Side-chain replacements in a minibinder against ADP-ribosylation/crystallin J1

The target was the bacterial protein ADP-ribosylation/crystallin J1.

Target sequence: MTAIRPKTTVLYRPIGRKELDLIAESGFLAFPPRLPGQPIFYPVLNESYATQIARDWNTNDAASGFVGFVTRFRVRSAFLARYEVKTVGGSAHQEYWIPAEDLDEFNQNLDGPIEVIAEFLPRGRSA

Starting binder sequence: MDERMERVERELRERYGDRILLPIDYNPDNGEDPPLPPETARRALEFYAERKGYDLSNVVDVVEEDGIYYLILR

Modelled complex:
Amino acid sequence: MTAIRPKTTVLYRPIGRKELDLIAESGFLAFPPRLPGQPIFYPVLNESYATQIARDWNTNDAASGFVGFVTRFRVRSAFLARYEVKTVGGSAHQEYWIPAEDLDEFNQNLDGPIEVIAEFLPRGRSA
Amino acid sequence: MDERMERVERELRERYGDRILLPIDYNPDNGEDPPLPPETARRALEFYAERKGYDLSNVVDVVEEDGIYYLILR
Repeated sequence: MTAIRPKTTVLYRPIGRKELDLIAESGFLAFPPRLPGQPIFYPVLNESYATQIARDWNTNDAASGFVGFVTRFRVRSAFLARYEVKTVGGSAHQEYWIPAEDLDEFNQNLDGPIEVIAEFLPRGRSA
Repeated sequence: MDERMERVERELRERYGDRILLPIDYNPDNGEDPPLPPETARRALEFYAERKGYDLSNVVDVVEEDGIYYLILR
């Protein structure tokens, strides 16, 4: 007998220190609620896209604490089917646009923990 | 910031009254997301407005003030 498992999609998100601390407070099980005026949560499909943001943007951003992390996580594909993939800028820049009101349900559809797979610091880097 | 957003909303409401709709804050200093190009910010704002049930045919403009984007209604 073959076990049937729900399909999942691997997604990524570049974050700074503050968001990482909140994720850690959840036991690495949830992304924090969006700030006021931030109506969309942006998980990305391309690891290279997340890496570019974490390495180049978050490390220069004071609110991020001048540090970037790439997170990787799995989301039930049936949940994601409600949304369209958005291409922004180029074919390697794909993301979902998840309304802030849906983020709690998004978190409930994570399959397993949010993993930190890379860390970037500004020291020794050239822009 | 709540104060910046409150000030901008107050200023736009003085100018446009009830014709303003839905702020999106794309100020890069908030630490959550990098800034997006204005055309992408417009796409995101319209996406969110449609999800909230607003009829985009009533939108006549998109204005930006101090990093915050608003739709302007007919």

All structures and binding outcomes described here were computed by prediction, not measured.

1. The binder replacements Asp33→Leu + Tyr48→Trp greatly decreased predicted affinity. In the parent sequence, loop residue Asp33 formed salt bridges with target Arg13 and Arg34, while Tyr48, in the second helix, hydrogen-bonded to target Glu101. Leucine has no charge and tryptophan no hydroxyl, so either change could have mattered. The mutant could not be placed reliably on the target and was discarded.

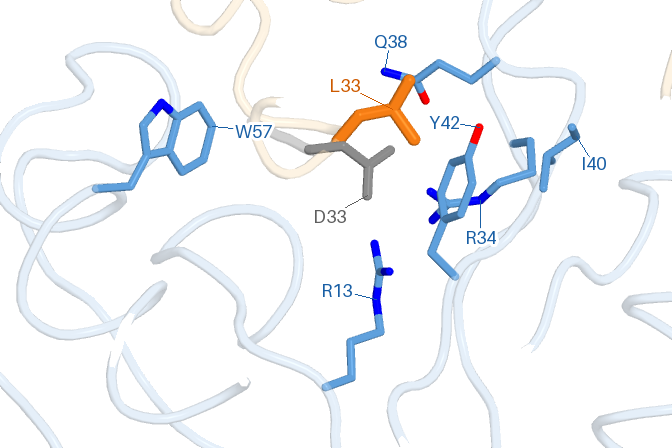
Binder Asp33→Leu near target Arg13, Arg34 and Tyr42, with the old side chain gray, the new one orange and target residues blue. Here and below, any dashes link polar atoms that lie close in one sampled model; only those that persist from model to model count as bonds in the text.

2. Asp33→Leu + Arg43→Tyr came out far behind in the prediction. Binder Arg43, in the second helix, had hydrogen-bonded to the backbone of target Thr87 and rested against target Trp97. No dependable pose emerged. The replacement shared with the first mutant cast suspicion on Leu33, a nonpolar side chain where the target offered arginines, although it was never tested alone.

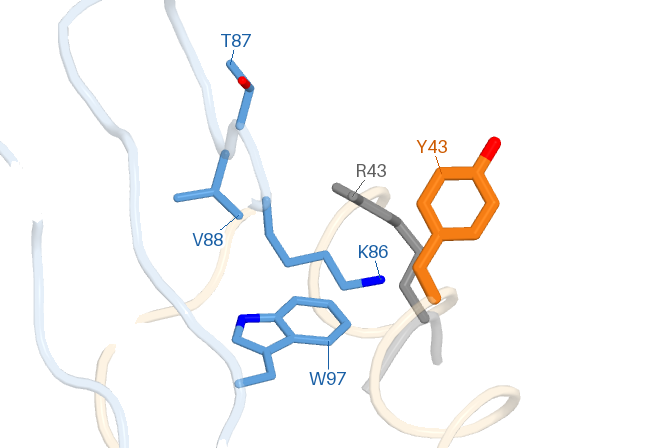
Binder Arg43→Tyr, laid onto the parent's pose, near target Lys86, Thr87 and Trp97.

3. With Asp29→Leu + Asn30→Thr + Pro35→Trp, all in the binder's loop, predicted affinity fell sharply. Asp29 had lain near the like charge of target Asp61, Asn30 had made only glancing contacts, and Pro35 had pressed against target Trp57. Exchanging a compact, rigid proline for tryptophan may have outweighed any relief of repulsion, but the mutant's pose was too uncertain to tell.

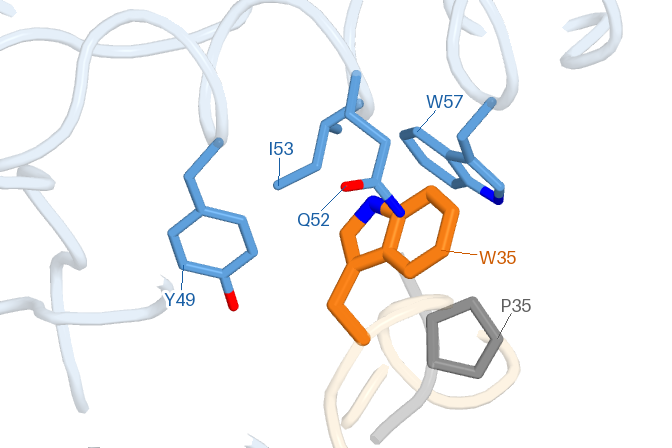
Binder Pro35→Trp, laid onto the parent's pose, near target Tyr49, Ile53 and Trp57.

4. Ala44→Val + Arg51→Tyr, both in the binder's second helix, increased predicted affinity. Ala44 had touched only target Trp97, whereas the larger valine also reached target Ile40. Arg51 had lain against target Pro99; tyrosine kept that contact, extended to target Glu101 and Asp102, and hydrogen-bonded to the latter. Both side chains appeared to fit the surface more fully, though their contributions could not be separated. This mutant became the parent sequence.

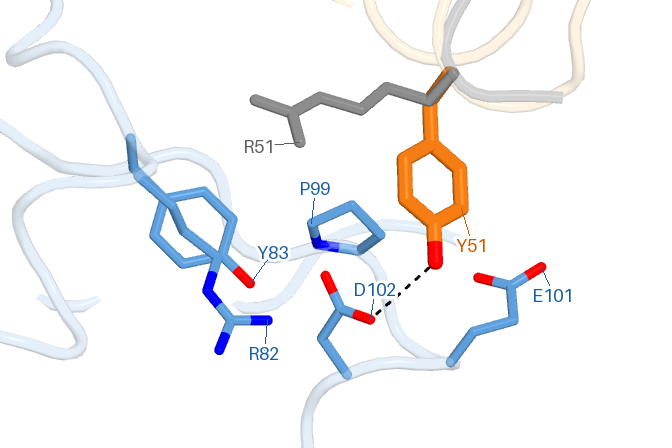
Binder Arg51→Tyr beside target Pro99, Glu101 and Asp102.

5. Pro34→Ala + Tyr51→Leu produced a large decrease in predicted affinity. Binder Pro34 had sat against the hydrophobic target residues Ile53 and Trp57. Alanine offers less surface and leaves a loop more flexible, while leucine could not reproduce the hydrogen bond from binder Tyr51 to target Asp102. Either loss was a plausible cause, and no trustworthy pose was available to distinguish them.

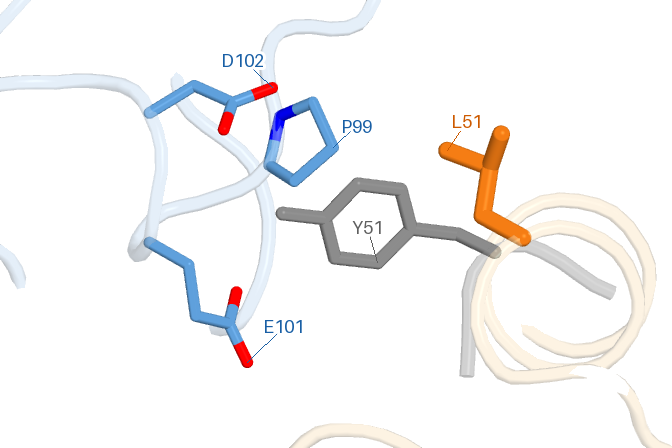
Binder Tyr51→Leu, laid onto the parent's pose, near target Pro99, Glu101 and Asp102.

6. The loop mutant Pro28→Ala + Asn30→Gly + Gly31→Ser came out ahead in the prediction. Binder Ala28 preserved the proline's contact with target Gln38, and position 30 remained peripheral. Ser31 hydrogen-bonded to target Gln38, where glycine had only skimmed the surface. Nearby, binder Glu32 gave up its salt bridge with target Arg34 and gained hydrogen bonds to the backbone of target Gly16 and Arg17, while binder Asp33 lost contact with target Tyr42. The gain may therefore have reflected a resettling of the whole loop. All three replacements entered the parent sequence.

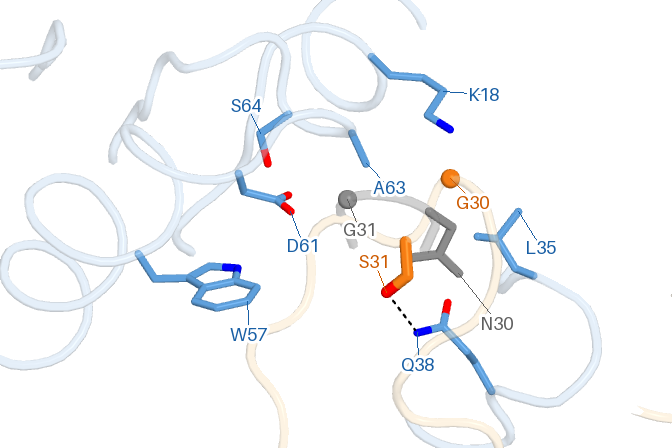
Binder Gly31→Ser + Asn30→Gly among target Lys18, Leu35, Gln38 and Ala63.

7. Predicted affinity decreased with Asp29→Glu + Val44→Ala + Tyr51→Arg. Binder position 29 grazed target Leu35 both before and after. The other replacements reversed those of mutant 4: Ala44 no longer reached target Ile40, and Arg51 lost the tyrosine's packing against target Glu101 and Asp102. Arginine did form a salt bridge with that aspartate, but the charge pair apparently did not make up for the lost contacts. The parent was kept.

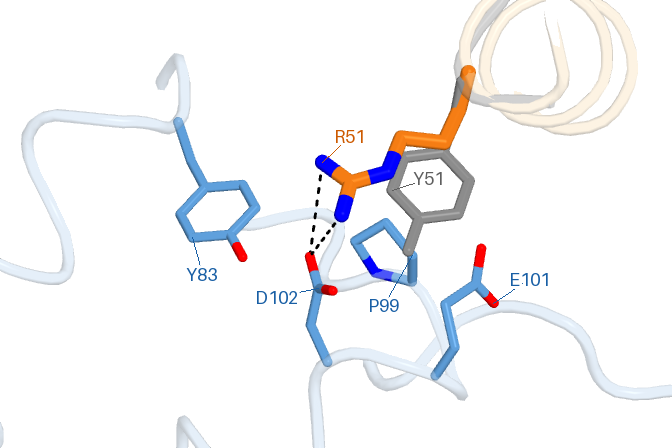
Binder Tyr51→Arg beside target Pro99, Glu101 and Asp102.

8. Glu32→Leu + Pro34→Ala + Phe47→His fell far behind the parent in the prediction. Binder Glu32 had hydrogen-bonded along the target backbone from Gly16 to Glu19, which a leucine side chain cannot do. Ala34 retained target Trp57 but lost Ile53. In the second helix, Phe47 had covered target Ile40, Lys86, Trp97 and Pro99, whereas the more polar histidine met only Trp97, with a hydrogen bond to its backbone. The binder also shifted on the target, so the losses could not be apportioned.

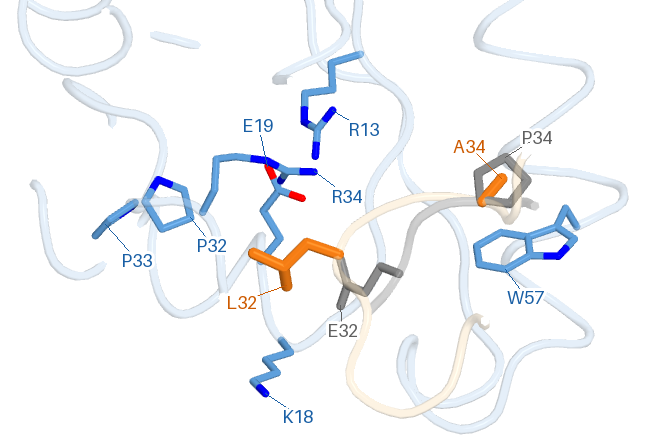
Binder Glu32→Leu + Pro34→Ala with target Arg13, Lys18, Glu19 and Trp57.

9. A steep drop in predicted affinity followed Asp33→Asn + Arg43→Glu + Tyr48→Trp. Binder Asn33 hydrogen-bonded to target Arg13 but, being neutral, formed no salt bridges. Glu43 stayed against target Trp97 yet could not donate arginine's hydrogen bond to the target Thr87 backbone. Trp48 kept target Pro39 while losing Ile40 and Glu101. Binder Glu32 also lost some hydrogen bonds. Even similar shapes, it seemed, were poor substitutes when charges and hydrogen-bonding groups changed.

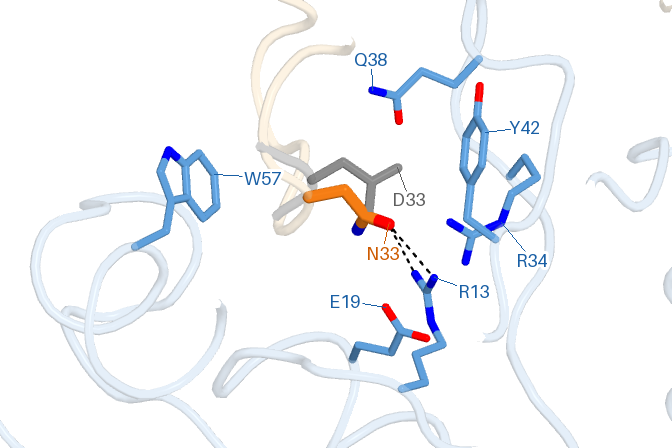
Binder Asp33→Asn near target Arg13 and Arg34.

10. The single replacement Leu36→Tyr increased predicted affinity. This binder loop position had scarcely reached target Tyr42. The new ring lay against that residue, and its hydroxyl could account for a new hydrogen bond to target Glu95. These gains presumably outweighed the loss of a backbone hydrogen bond between binder Glu32 and target Trp57. Here the benefit belonged to one replacement, and Tyr36 joined the parent sequence.

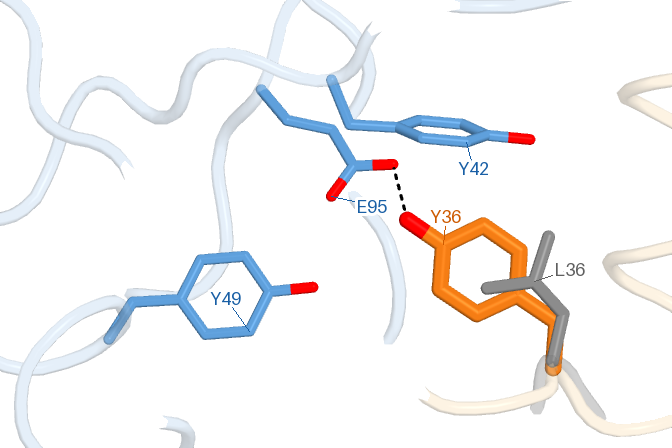
Binder Leu36→Tyr with target Tyr42, Tyr49 and Glu95.

11. Pro23→Asp + Ser31→Ala + Phe47→Met lowered predicted affinity greatly. Binder Asp23 lost the proline's faint contacts with target Gly37 and Pro39. Ala31 still touched target Gln38 but had no hydroxyl to bond with it, and Met47 held target Ile40 and Trp97 while losing Lys86 and Pro99. The backbone hydrogen bond to target Gly37 passed from binder Asp25 to Asn27, and binder Met5 and Ile24 lost their contacts. A rearranged loop and the missing aromatic ring probably both contributed.

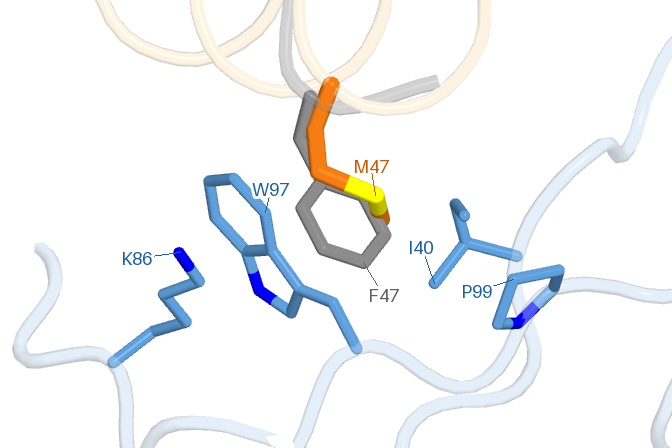
Binder Phe47→Met among target Ile40, Lys86, Trp97 and Pro99.

12. Glu65→Lys left predicted affinity essentially unchanged. This position in the binder's first strand made no persistent contact with the target as either residue, which probably explained why even a charge reversal was tolerated. The parent retained Glu65.

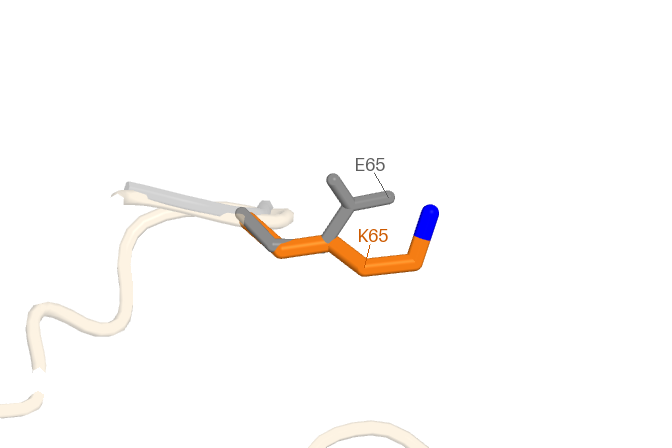
Binder Glu65→Lys, with no target residue close enough to be drawn.

13. Asp2→Ser came out about level with the parent in the prediction. Near the binder's amino terminus, neither side chain engaged the target consistently, so there was no evident interaction to gain or lose. The replacement was not carried forward.

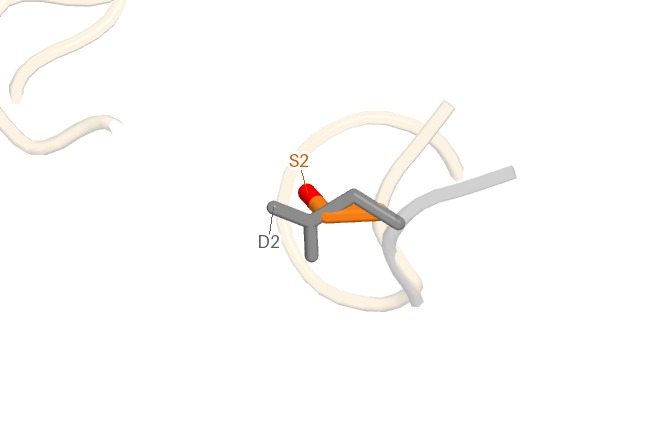
Binder Asp2→Ser, with no target residue near enough to appear.

14. For Tyr26→Pro, predicted affinity decreased. By this stage binder Tyr26 only brushed target Tyr42; proline instead brushed target Gln38, and binder Glu32 regained its backbone hydrogen bond to target Trp57. These contacts did not explain the decrease. Proline restricts the backbone and may have disturbed the loop's preferred shape.

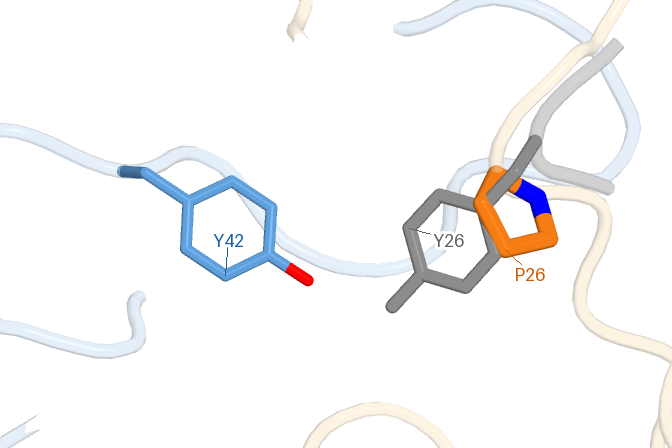
Binder Tyr26→Pro near target Tyr42.

15. Met5→Trp + Tyr36→Lys + Tyr51→His came out behind in the prediction. In the binder's first helix, Trp5 touched target Gly37 just as methionine had. Lys36 remained against target Tyr42 and exchanged the hydrogen bond to target Glu95 for a salt bridge. The shorter His51 kept target Pro99 but lost Glu101 and Asp102. That was the clearest loss and a likely cause, and, as in mutant 7, a new salt bridge did not rescue the combination.

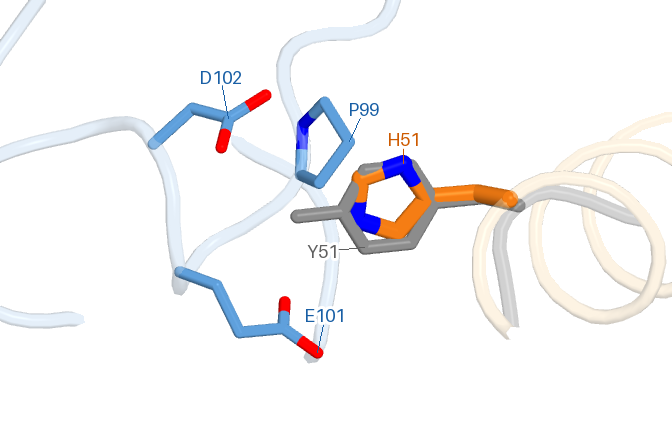
Binder Tyr51→His beside target Pro99, Glu101 and Asp102.

16. Ile24→Val + Glu32→Gln + Pro34→Asn caused predicted affinity to decrease greatly. Binder Val24 preserved the contact with target Pro39. Gln32, however, lost the hydrogen bonds to the target backbone from Gly16 to Glu19, and polar Asn34 made only slight contact with target Ile53 and Trp57. Elsewhere, binder Asp33 lost its salt bridge with target Arg34, and Val44 and Phe47 lost some packing. Backbone NH groups attract a carboxylate, which may be why Glu32 suited this site despite the neighboring negative charge of target Glu19.

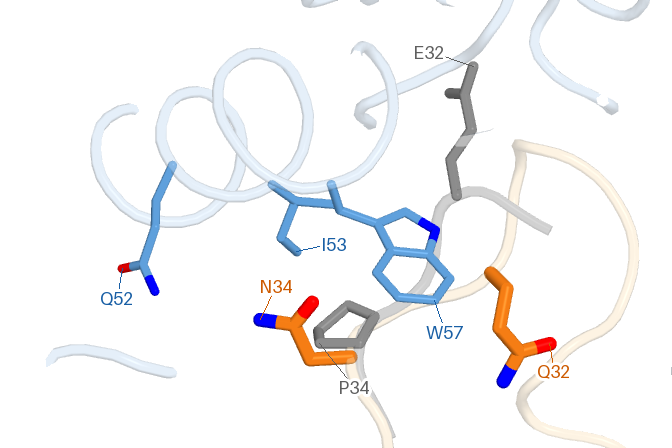
Binder Glu32→Gln + Pro34→Asn, with the old binder laid onto the new pose, near target Gln52, Ile53 and Trp57.

17. Asp29→Glu alone made no appreciable difference to predicted affinity. Both binder side chains merely grazed target Leu35, and the parent kept Asp29. The result suggested that the decrease in mutant 7 had come from binder positions 44 and 51.

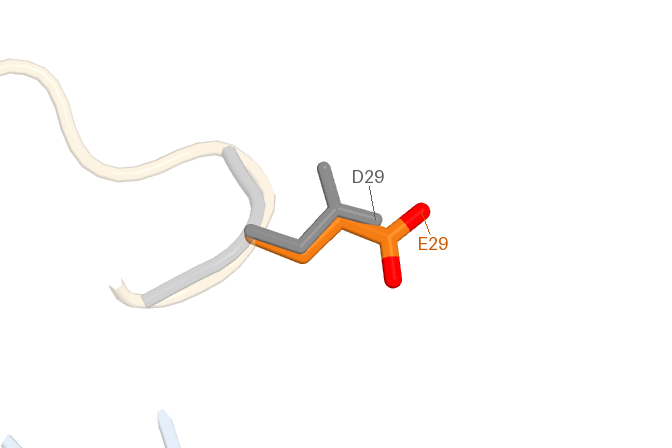
Binder Asp29→Glu, with no target residue close enough to be shown.

The best design overall was mutant 10, which carried Pro28→Ala + Asn30→Gly + Gly31→Ser + Leu36→Tyr + Ala44→Val + Arg51→Tyr. It came out far ahead of the starting binder in the prediction, and its interface was modelled with confidence.

Final binder sequence: MDERMERVERELRERYGDRILLPIDYNADGSEDPPYPPETARRVLEFYAEYKGYDLSNVVDVVEEDGIYYLILR

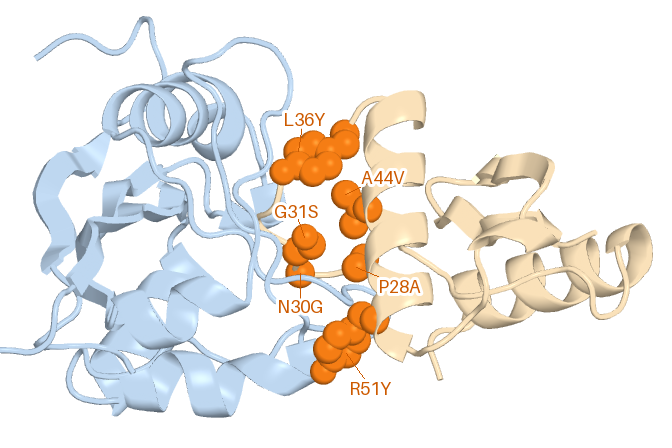
The final complex, with the target pale blue, the binder pale orange and side chains that differ from the start as orange spheres.

Against this target, the predictions favored a binder loop with acidic residues followed by rigid, nonpolar ones. Binder Glu32 met the target backbone from Gly16 to Glu19, Asp33 paired with target Arg13 and Arg34, and Pro34 and Pro35 covered the target's Ile53 and Trp57 patch. On either side, binder Ser31 supplied a hydroxyl for target Gln38, and Tyr36 reached target Tyr42 and Glu95. Binder Ile24 and Asp25 held the loop against target Pro39 and Gly37.

Along the binder's second helix, the predictions favored Arg43 as a donor to the target Thr87 backbone, and hydrophobic Val44 and aromatic Phe47 over target Ile40 and Trp97. Tyrosines at binder positions 48 and 51 combined packing on target prolines with hydrogen bonds to target Glu101 and Asp102, and binder Lys52 formed a salt bridge with the same Glu101.

The predictions disfavored proline at binder position 26, along with mutants that neutralized Glu32 or Asp33, replaced Pro34 or Pro35, or exchanged Arg43, Phe47, Tyr48 or Tyr51. Apart from the position 26 result, this evidence came from combined replacements, so the individual costs remained uncertain. The single replacements at binder positions 2, 29 and 65 made little predicted difference.